Mutations in a minibinder against a putative Pseudomonas biosynthesis protein

The target is a putative natural product biosynthesis protein from Pseudomonas, or possibly one domain of it.

Target sequence: MSNFTQDGIRLPKRALPNLAILEQALKDNLPVGPSLRPYWHQLFDICPSLLKLDAPEGRSLLYSYLYWAARRPALPGWQFYLDVSRWLLLSPYRHRVSDEQLDILLDASALRWSDLDQGPAQAILLYRRGGEQLSLARKRGSHGRPLENPDPSLVELPTADFAWALLESNEIPAQPNWQTVPA

Starting binder sequence: MNFTDKDYDEFEKSEVYQQFLKDKEKFNEALEKFDENDDDESKKELDEAQKKFFKSLDDIYEYWEERR

Predicted structure:
């Protein structure tokens, strides 16, 4: 038995490969080839409304993101949706991106961290500029707590567009140790 | 990066954005042609359309960097 989905789609363990791997994948099968299809599903299955930005199949949008991302160092796998969010705000699609889409991607980032992280932290708290709520996810088995969207008034907020803080306890501190993704 | 709604409205009217829209359309058309034909000619057209499309993306990134 493998860890395939029913459709044969494999979820990548990292956000994206380096440029050389992307260039090879584009040469082998340009129309969302097997090496690229997991990224299509990983993004558009989570946030289908992004397809409206580049109807009907989102191919140009996906290729645009992958081109941008491939020129940068690989990120931890949990940061995939956060990285897409950062790119969207720099991209030609910025004017059509909604707060709802950014909120979905922020929540997905938190949940992906809870699935993948192997460090000692018990939870992650995520922030985006303009969000009405924070995103909080706890590691699986941590009393079965689902994704939560706590009130931003509970904490001192960062000045970045996106930030996260690792939590070592069940309580949200008033002054989280916010970290940001390098530009 | 604290661009305003006015900055984005100006971007939407810019020649850089209009060129991106044209390059994107040609890239999508080349993708469909290659899907249907899968021959050396359609692949060459796709490669050229892809280069122009990626160049237009770089121009957009530069547009914003110049206004930072």
């Amino acid at each position: 038995m493998s860890n395939f989905t029913q459709d044969g789609i494999r979820l990548p363990k990292r956000a994206l490969p380096n440029l050389a791997i992307l260039e090879q994948a584009l040469k082998d099968n340009l129309p969302v080839g097997p090496s690229l299809r997991p990224y299509w599903h990983q993004l558009f299955d989570i946030c289908p409304s992004l397809l409206k930005l580049d109807a009907p199949e989102g191919r140009s949008l996906l290729y645009s993101y992958l081109y941008w991302a491939a020129r940068r160092p690989a990120l931890p796998g949990w940061q995939f949706y956060l990285d897409v969010s950062r790119w969207l705000l720099l991209s030609p699609y910025r004017h059509r991106v909604s707060d709802e889409q950014l909120d979905i991607l922020l929540d997905a980032s938190a949940l992906r961290w809870s699935d993948l992280d192997q460090g000692p932290a018990q939870a992650i708290l995520l922030y985006r500029r303009g969000g009405e709520q924070l995103s909080l996810a706890r590691k699986r088995g941590s009393h079965g707590r689902p994704l939560e969207n706590p009130d931003p008034s509970l904490v001192e907020l960062p000045t970045a567009d996106f930030a996260w803080a690792l939590l070592e306890s069940n309580e949200i501190p008033a002054q989280p140790n916010w970290q940001t993704v390098p530009a | 990066m604290n661009f305003t709604d006015k900055d984005y409205d100006e971007f939407e009217k810019s020649e850089v954005y209009q060129q991106f829209l044209k390059d994107k359309e040609k890239f999508n058309e080349a993708l469909e042609k290659f899907d249907e034909n899968d021959d050396d000619e359609s692949k060459k057209e796709l490669d050229e359309a892809q280069k122009k499309f990626f160049k237009s993306l770089d121009d957009i990134y530069e547009y914003w960097e110049e206004r930072r």

All structures and outcomes described here are computed predictions, and none has been checked by experiment.

Trial 1 introduces D9E and F53Y into the starting design, which serves as the first parent. Binder Asp9 has no steady target contact, while Phe53 in helix 3 packs against target Ser60. The pair is predicted to destabilize the complex severely, and the parent is retained. No reliable binding pose emerges. Since Asp9 contributes little contact, the likelier cause is the hydroxyl added at position 53, which may lack room or a hydrogen-bonding partner.

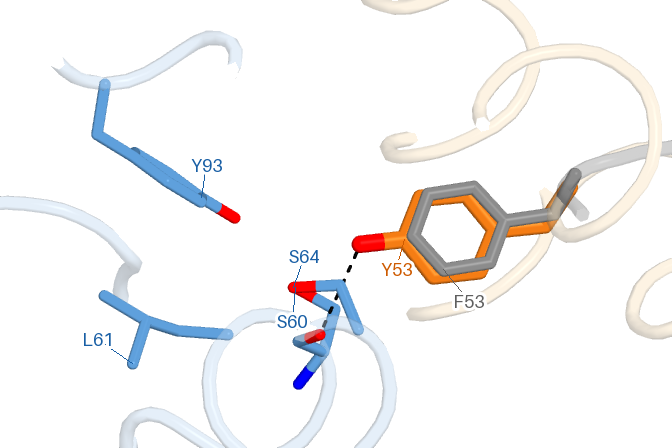
F53Y near target Ser60, Leu61, Ser64 and Tyr93, with the old side chain in gray, the new one in orange and target residues in blue. Each close-up shows one of several predicted models, with close polar atoms joined by dashes; a bond that most other predictions lack is treated as absent in the text.

Trial 2 makes the single mutation F27R in binder helix 2, where the phenylalanine rests against target Tyr63. The variant is expected to be a much weaker binder and is discarded. It cannot be placed on the target with confidence. Arginine probably fails to reproduce the ring-on-ring packing, and it also brings a positive charge near target Arg59.

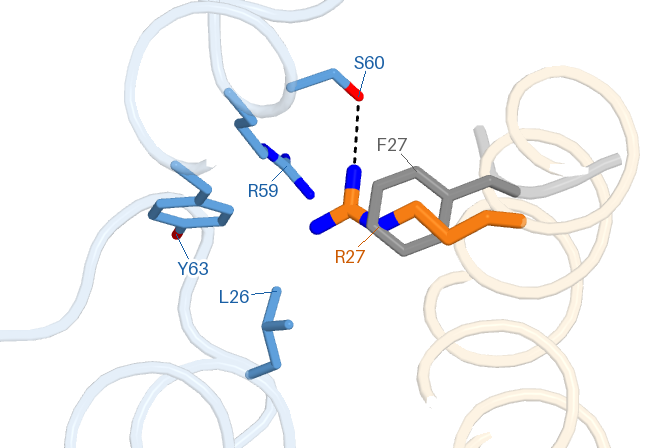
F27R with target Leu26, Arg59, Ser60 and Tyr63.

Trial 3 combines E12Q and F20R. Binder Glu12 in helix 1 packs against and hydrogen-bonds to target His95, and Phe20 in helix 2 lies against target Pro92. The modelled interface deteriorates sharply, so neither mutation is kept. The binding pose is uncertain. Glutamine can still form hydrogen bonds, which makes the charged replacement for a ring on the nonpolar proline the more plausible cause.

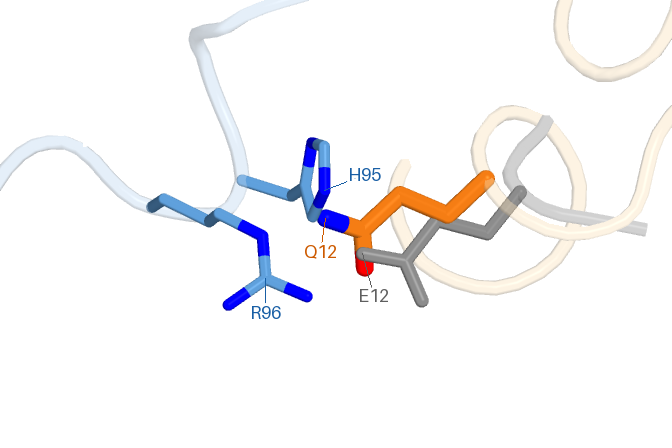
E12Q beside target His95 and Arg96, with the variant laid onto the parent's pose.

In trial 4, F54V and Y61M alter binder helix 3. Phe54 packs against target Tyr67, while Tyr61 contacts target Trp68 and hydrogen-bonds to target Trp87. This variant is expected to be a weaker binder, and the parent stands. Val54 still reaches Tyr67, and Met61 touches target Tyr67, Trp68 and Arg71, but the Trp87 hydrogen bond is gone and binder Leu57 loses contact with target Pro92. Valine covers less surface than phenylalanine and favors helices less, which may account for the result.

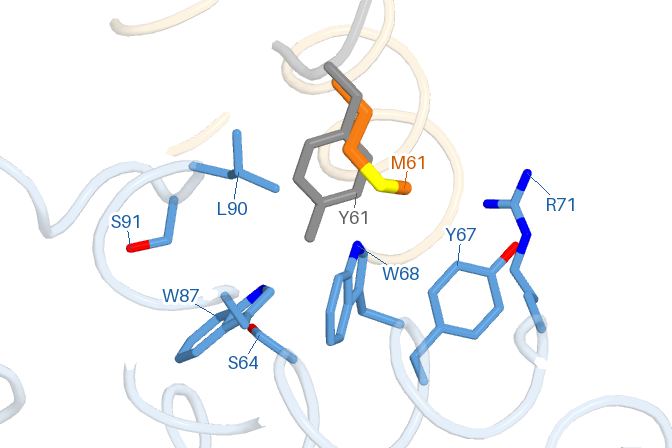
Y61M among target Ser64, Tyr67, Trp68, Arg71, Trp87, Leu90 and Ser91.

Trial 5 pairs L31D with K43L. Binder Leu31 packs against target Arg59, whereas Lys43 only grazes target Lys27. Strong destabilization of the complex is predicted, and the pair is dropped. No dependable pose is found. Although aspartate could in principle pair with the arginine, the outcome suggests that nonpolar packing matters more at position 31. A contribution from K43L cannot be excluded.

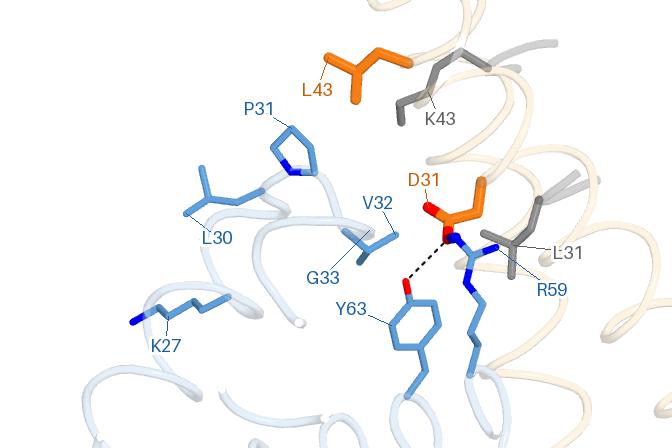
L31D and K43L with target Lys27, Leu30, Pro31, Val32, Gly33, Arg59 and Tyr63.

Trial 6 tests F27D and N28H, replacing the binder ring that contacts target Tyr63 and the amide that hydrogen-bonds to target Ser60. The modelled interface deteriorates greatly, leaving the parent in place. The variant has no well-defined pose. Position 27 has now fared badly with either charge, consistent with a need for nonpolar surface, although the larger histidine at 28 may also interfere.

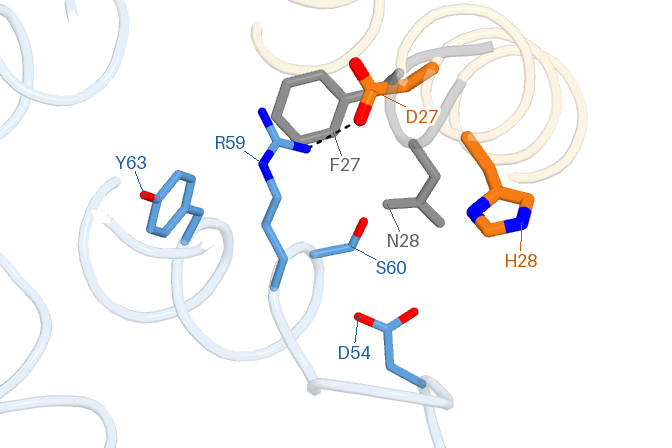
F27D and N28H facing target Asp54, Arg59, Ser60 and Tyr63.

Trial 7 introduces F11M and L46V. Binder Phe11 packs against target Pro92, and Leu46 has no consistent target contact. The mutations are predicted to destabilize the complex and are not carried forward. Met11 only brushes target Ser91 and Pro92, and Val46 only brushes target Leu26. New contacts appear elsewhere, from binder Asp5 to target Arg94, Tyr8 to the target Leu89 backbone, and Phe27 to target Ser60. These apparently do not compensate, perhaps because flexible methionine covers the proline less well than a flat ring.

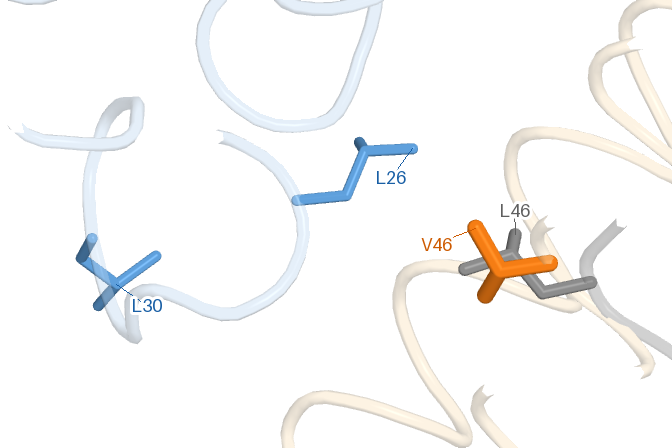
L46V near target Leu26 and Leu30.

Trial 8 combines F53H and L57A in binder helix 3. Phe53 contacts target Ser60, and Leu57 spans target Ser64 and Pro92. A much weaker binder is expected, so the parent is unchanged. The model yields no trustworthy pose. Histidine adds polarity and alanine removes bulk, and either could undermine the packing between the target's helix and its Pro92 loop.

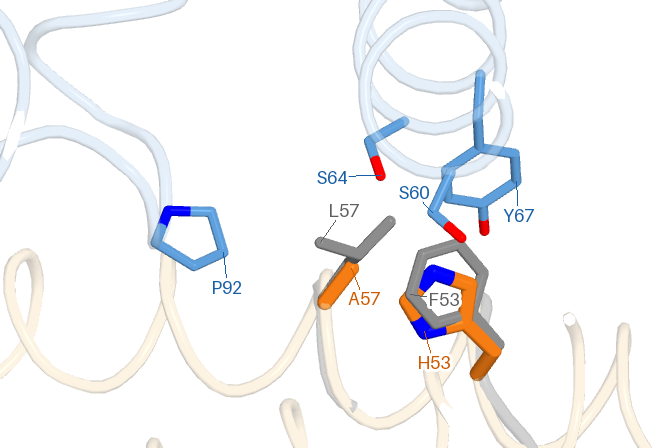
L57A and F53H with target Ser60, Ser64, Tyr67 and Pro92, with the variant laid onto the parent's pose.

Trial 9 makes N28Y alone, replacing the binder asparagine that hydrogen-bonds to target Ser60. The mutation is predicted to destabilize the complex heavily and is rejected. No convincing pose remains. A tyrosine ring is probably too large for this site and cannot put a hydrogen-bonding group where the short amide does.

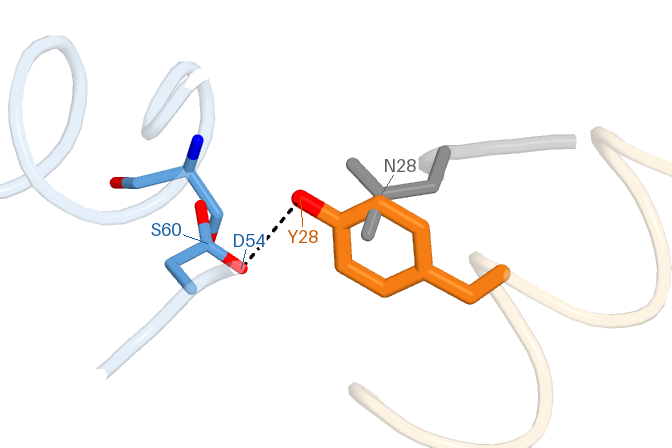
N28Y beside target Asp54 and Ser60.

Trial 10 introduces E32D and I60N. Binder Glu32 makes no steady target contact, and Ile60 packs against target Pro92. The modelled interface improves greatly, and this variant becomes the parent. Asp32 forms a salt bridge with target Arg59, while Asn60 keeps the Pro92 contact. Binder Phe3, Phe11 and Tyr17 gain packing against target Arg94, His95 and Pro92, respectively, although the hydrogen bond from binder Tyr61 to target Trp87 is lost. The shorter acid may position its charge better, and Asn60 may let neighboring rings settle around the loop. Neither mutation is tested alone, so the credit cannot be divided.

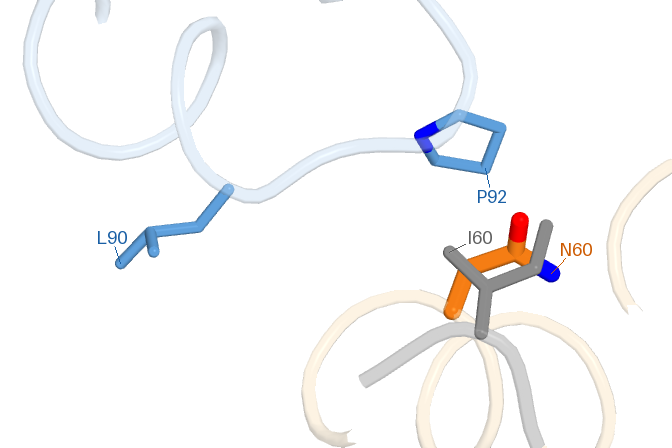
I60N next to target Leu90 and Pro92.

Trial 11 applies K24E and F53M to this parent. Binder Lys24 forms a salt bridge with target Asp54, and both Lys24 and Phe53 contact target Ser60. The variant is expected to be a far weaker binder and is set aside. Its placement on the target is unresolved. Glutamate likely turns attraction to Asp54 into repulsion, and losing the ring at position 53 may add to the cost.

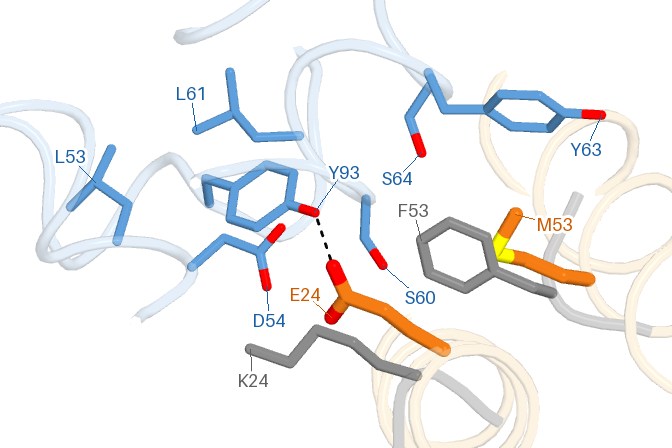
K24E and F53M with target Leu53, Asp54, Ser60, Leu61, Tyr63, Ser64 and Tyr93.

In trial 12, the mutations are F20L and D35K. Binder Phe20 packs against target Pro92 and Tyr93, and Asp35 forms a salt bridge with target Arg59. Severe destabilization of the complex is predicted, and the parent is kept. The pose is again unreliable. Lysine may repel Arg59, while leucine may fit the loop less closely than an aromatic ring.

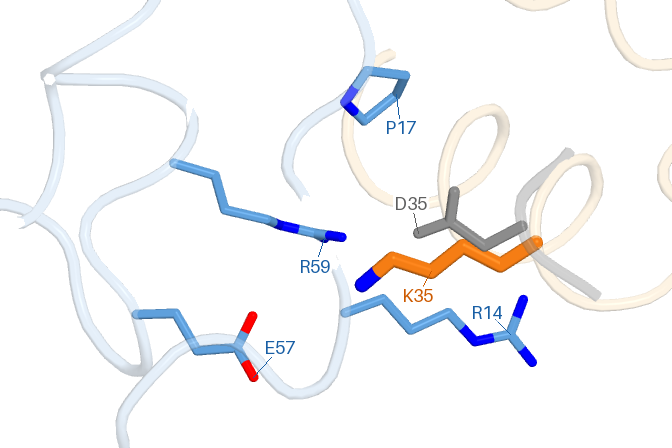
D35K near target Arg14, Pro17, Glu57 and Arg59, with the variant laid onto the parent's pose.

Trial 13 makes the single mutation F11Y, where the binder ring contacts target Pro92 and His95. The variant is expected to be a stronger binder and becomes the new parent. Tyr11 preserves both contacts, and binder Asn28 gains a hydrogen bond to target Arg59. The salt bridge from binder Asp35 to Arg59 disappears, as does the contact between binder Phe53 and target Ser60. Together with the methionine variant, this suggests that position 11 favors an aromatic ring. The hydroxyl shows no hydrogen bond to the target, so the contacts do not fully explain the gain.

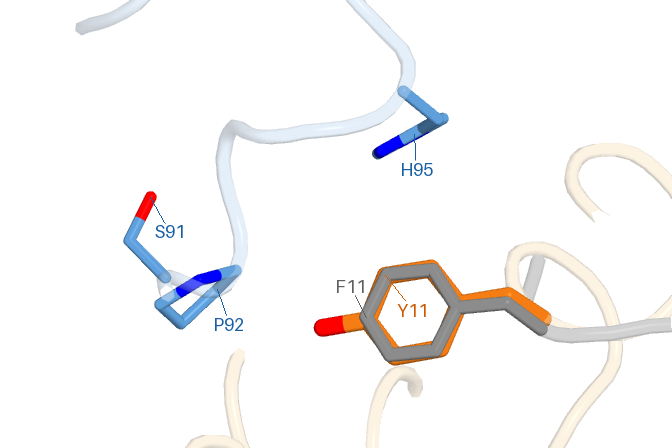
F11Y with target Ser91, Pro92 and His95.

Trial 14 pairs Y8W with D35H. Binder Tyr8 packs against target Arg94 and His95, while Asp35 has no steady target contact in this parent. The modelled interface deteriorates substantially, and both mutations are discarded. Trp8 retains the same partners and His35 finds none, but the pose shifts. Binder Glu12 hydrogen-bonds to target His95 and Phe53 regains target Ser60, while binder Trp64 loses its packing on target Leu90 and its hydrogen bond to the target Ser91 backbone. The bulkier ring at position 8 may displace the binder from this loop.

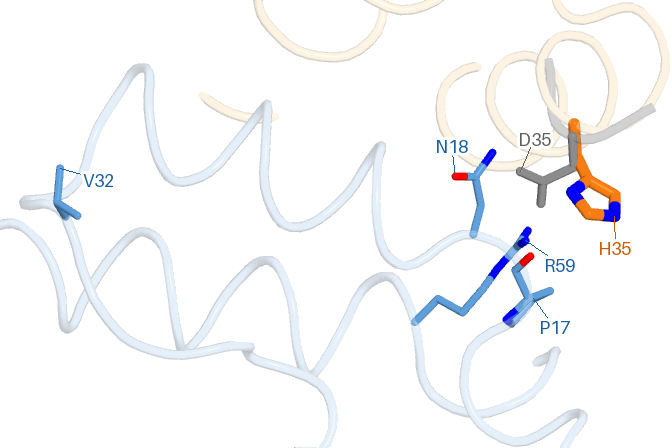
D35H near target Pro17, Asn18, Val32 and Arg59.

Trial 15 tests D35N and R68Y. Binder Asp35 lacks a steady partner, and the terminal Arg68 lightly touches target Leu90 and Ala183. The modelled interface is essentially unchanged in quality, and the parent is retained. Asn35 contacts target Asn29, and Tyr68 packs against and hydrogen-bonds to target Asp161. Binder Phe34 gains contact with target Lys27 and Tyr61 with target Trp87, but binder Asp58 loses its interactions with target Tyr67. Gains and losses may cancel, and the charge at position 35 appears dispensable in this setting.

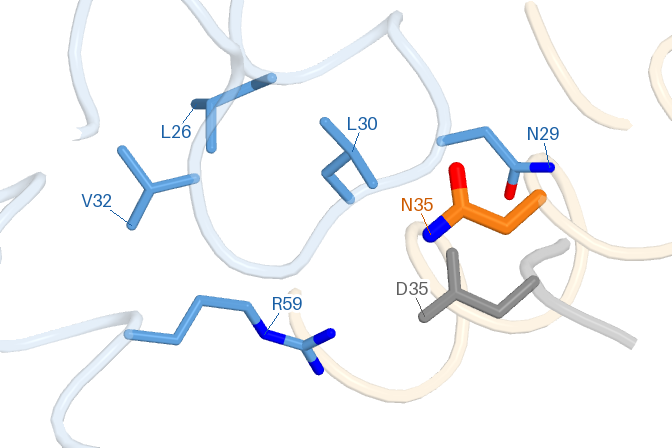
D35N with target Leu26, Asn29, Leu30, Val32 and Arg59.

Trial 16 combines N28A and F54K. Binder Asn28 hydrogen-bonds to target Arg59 and Ser60, and Phe54 packs against target Leu26 and Tyr67. Together the mutations are predicted to destabilize the complex greatly, and neither is adopted. No pose can be assigned with confidence. Alanine cannot make the side-chain hydrogen bonds, and lysine places a charge against a largely nonpolar patch, so both may contribute.

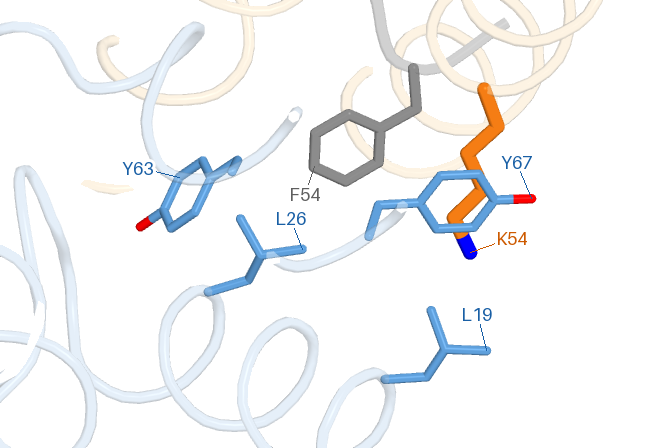
F54K among target Leu19, Leu26, Tyr63 and Tyr67.

Trial 17 introduces F27I and N28K, replacing the binder ring on target Tyr63 and the amide bonded to target Arg59 and Ser60. The variant is expected to be a much weaker binder, so the parent stays. Ile27 still touches Tyr63, Lys28 forms a salt bridge with target Asp54, and binder Glu12 gains a hydrogen bond to target His95. However, the hydrogen bonds at position 28 are lost, and binder Trp64 releases target Leu90 and Ser91. The new salt bridge seems a poor substitute for the close fit of asparagine, and isoleucine may pack less well than the ring.

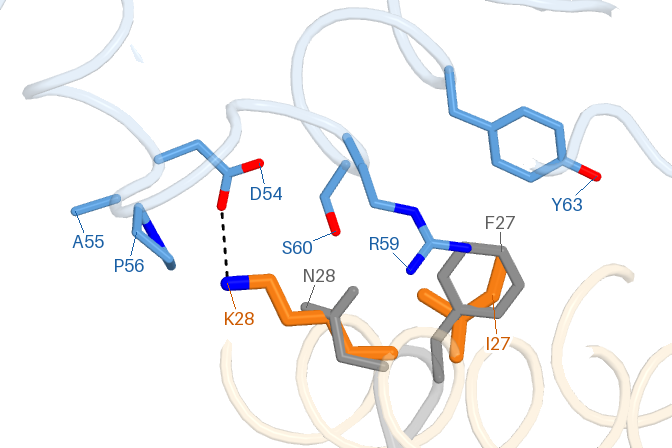
N28K and F27I with target Asp54, Ala55, Pro56, Arg59, Ser60 and Tyr63.

Trial 18 makes Y61Q and R68A. Binder Tyr61 packs against target Trp68 and Leu90, and Arg68 has only glancing contact with target Leu90 and Ala183. The pair is predicted to stabilize the complex and is carried forward. Gln61 keeps the Leu90 contact but leaves Trp68, Ala68 has no steady partner, and binder Leu57 gains packing against target Tyr67. Smaller side chains may let helix 3 settle more closely. The mutations are not separated, however, and the methionine variant in trial 4 shows that removing the ring at 61 does not guarantee a gain.

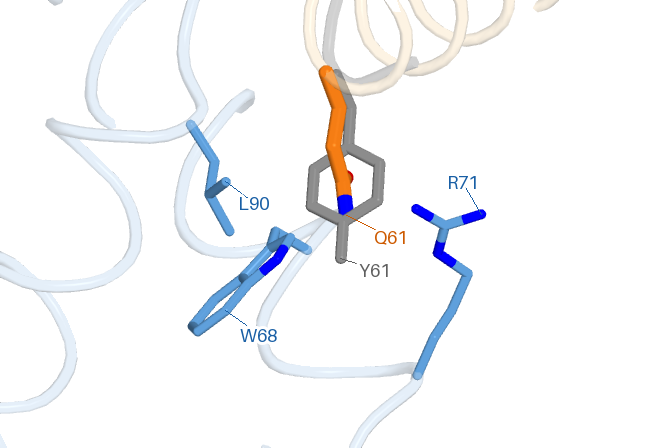
Y61Q beside target Trp68, Arg71 and Leu90.

The best design overall is the trial 18 variant, which carries F11Y, E32D, I60N, Y61Q and R68A. Its interface is modelled with confidence, and it is expected to be a much stronger binder than the starting design.

Final binder sequence: MNFTDKDYDEYEKSEVYQQFLKDKEKFNEALDKFDENDDDESKKELDEAQKKFFKSLDDNQEYWEERA

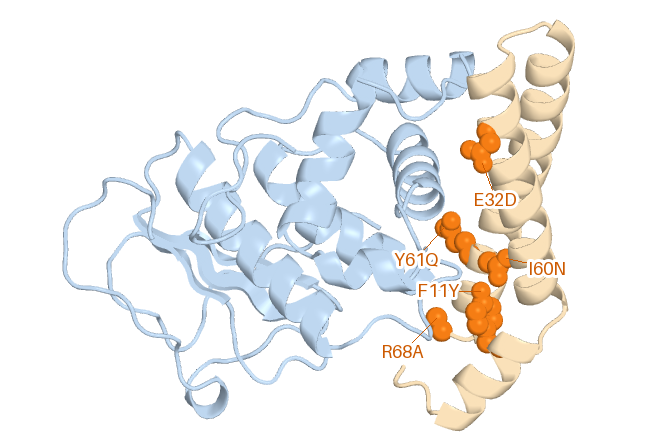
The final complex, with the target in pale blue, the binder in pale orange and side chains that differ from the start as orange spheres.

The predictions favor a binder that surrounds the target's Pro92 to His95 loop with aromatic rings, supplied here by Phe3, Tyr8, Tyr11, Tyr17 and Phe20, while binder Trp64 holds target Leu90 and the Ser91 backbone. Along the target's helices, they favor binder Phe27 and Leu31 against target Tyr63, and binder Phe54 and Leu57 against target Tyr67. Phenylalanine also appears preferable at binder position 53, although every replacement there comes with a second mutation.

The favored polar contacts join binder Lys24 to target Asp54, binder Asn28 to target Arg59 and Ser60, binder Asp32 to target Arg59, and binder Asp58 to target Tyr67 and Arg71. Binder positions 60 and 61 accommodate polar amides, and position 68 needs no large side chain. The predictions argue against charges at the nonpolar binder positions 20, 27, 31 and 54, an acid facing target Asp54, larger or smaller replacements for binder Asn28, and changes that pull binder Trp64 off the loop. Most of these preferences are inferred from paired mutations, and the most direct evidence supports Tyr11, Phe27 and Asn28 in the binder.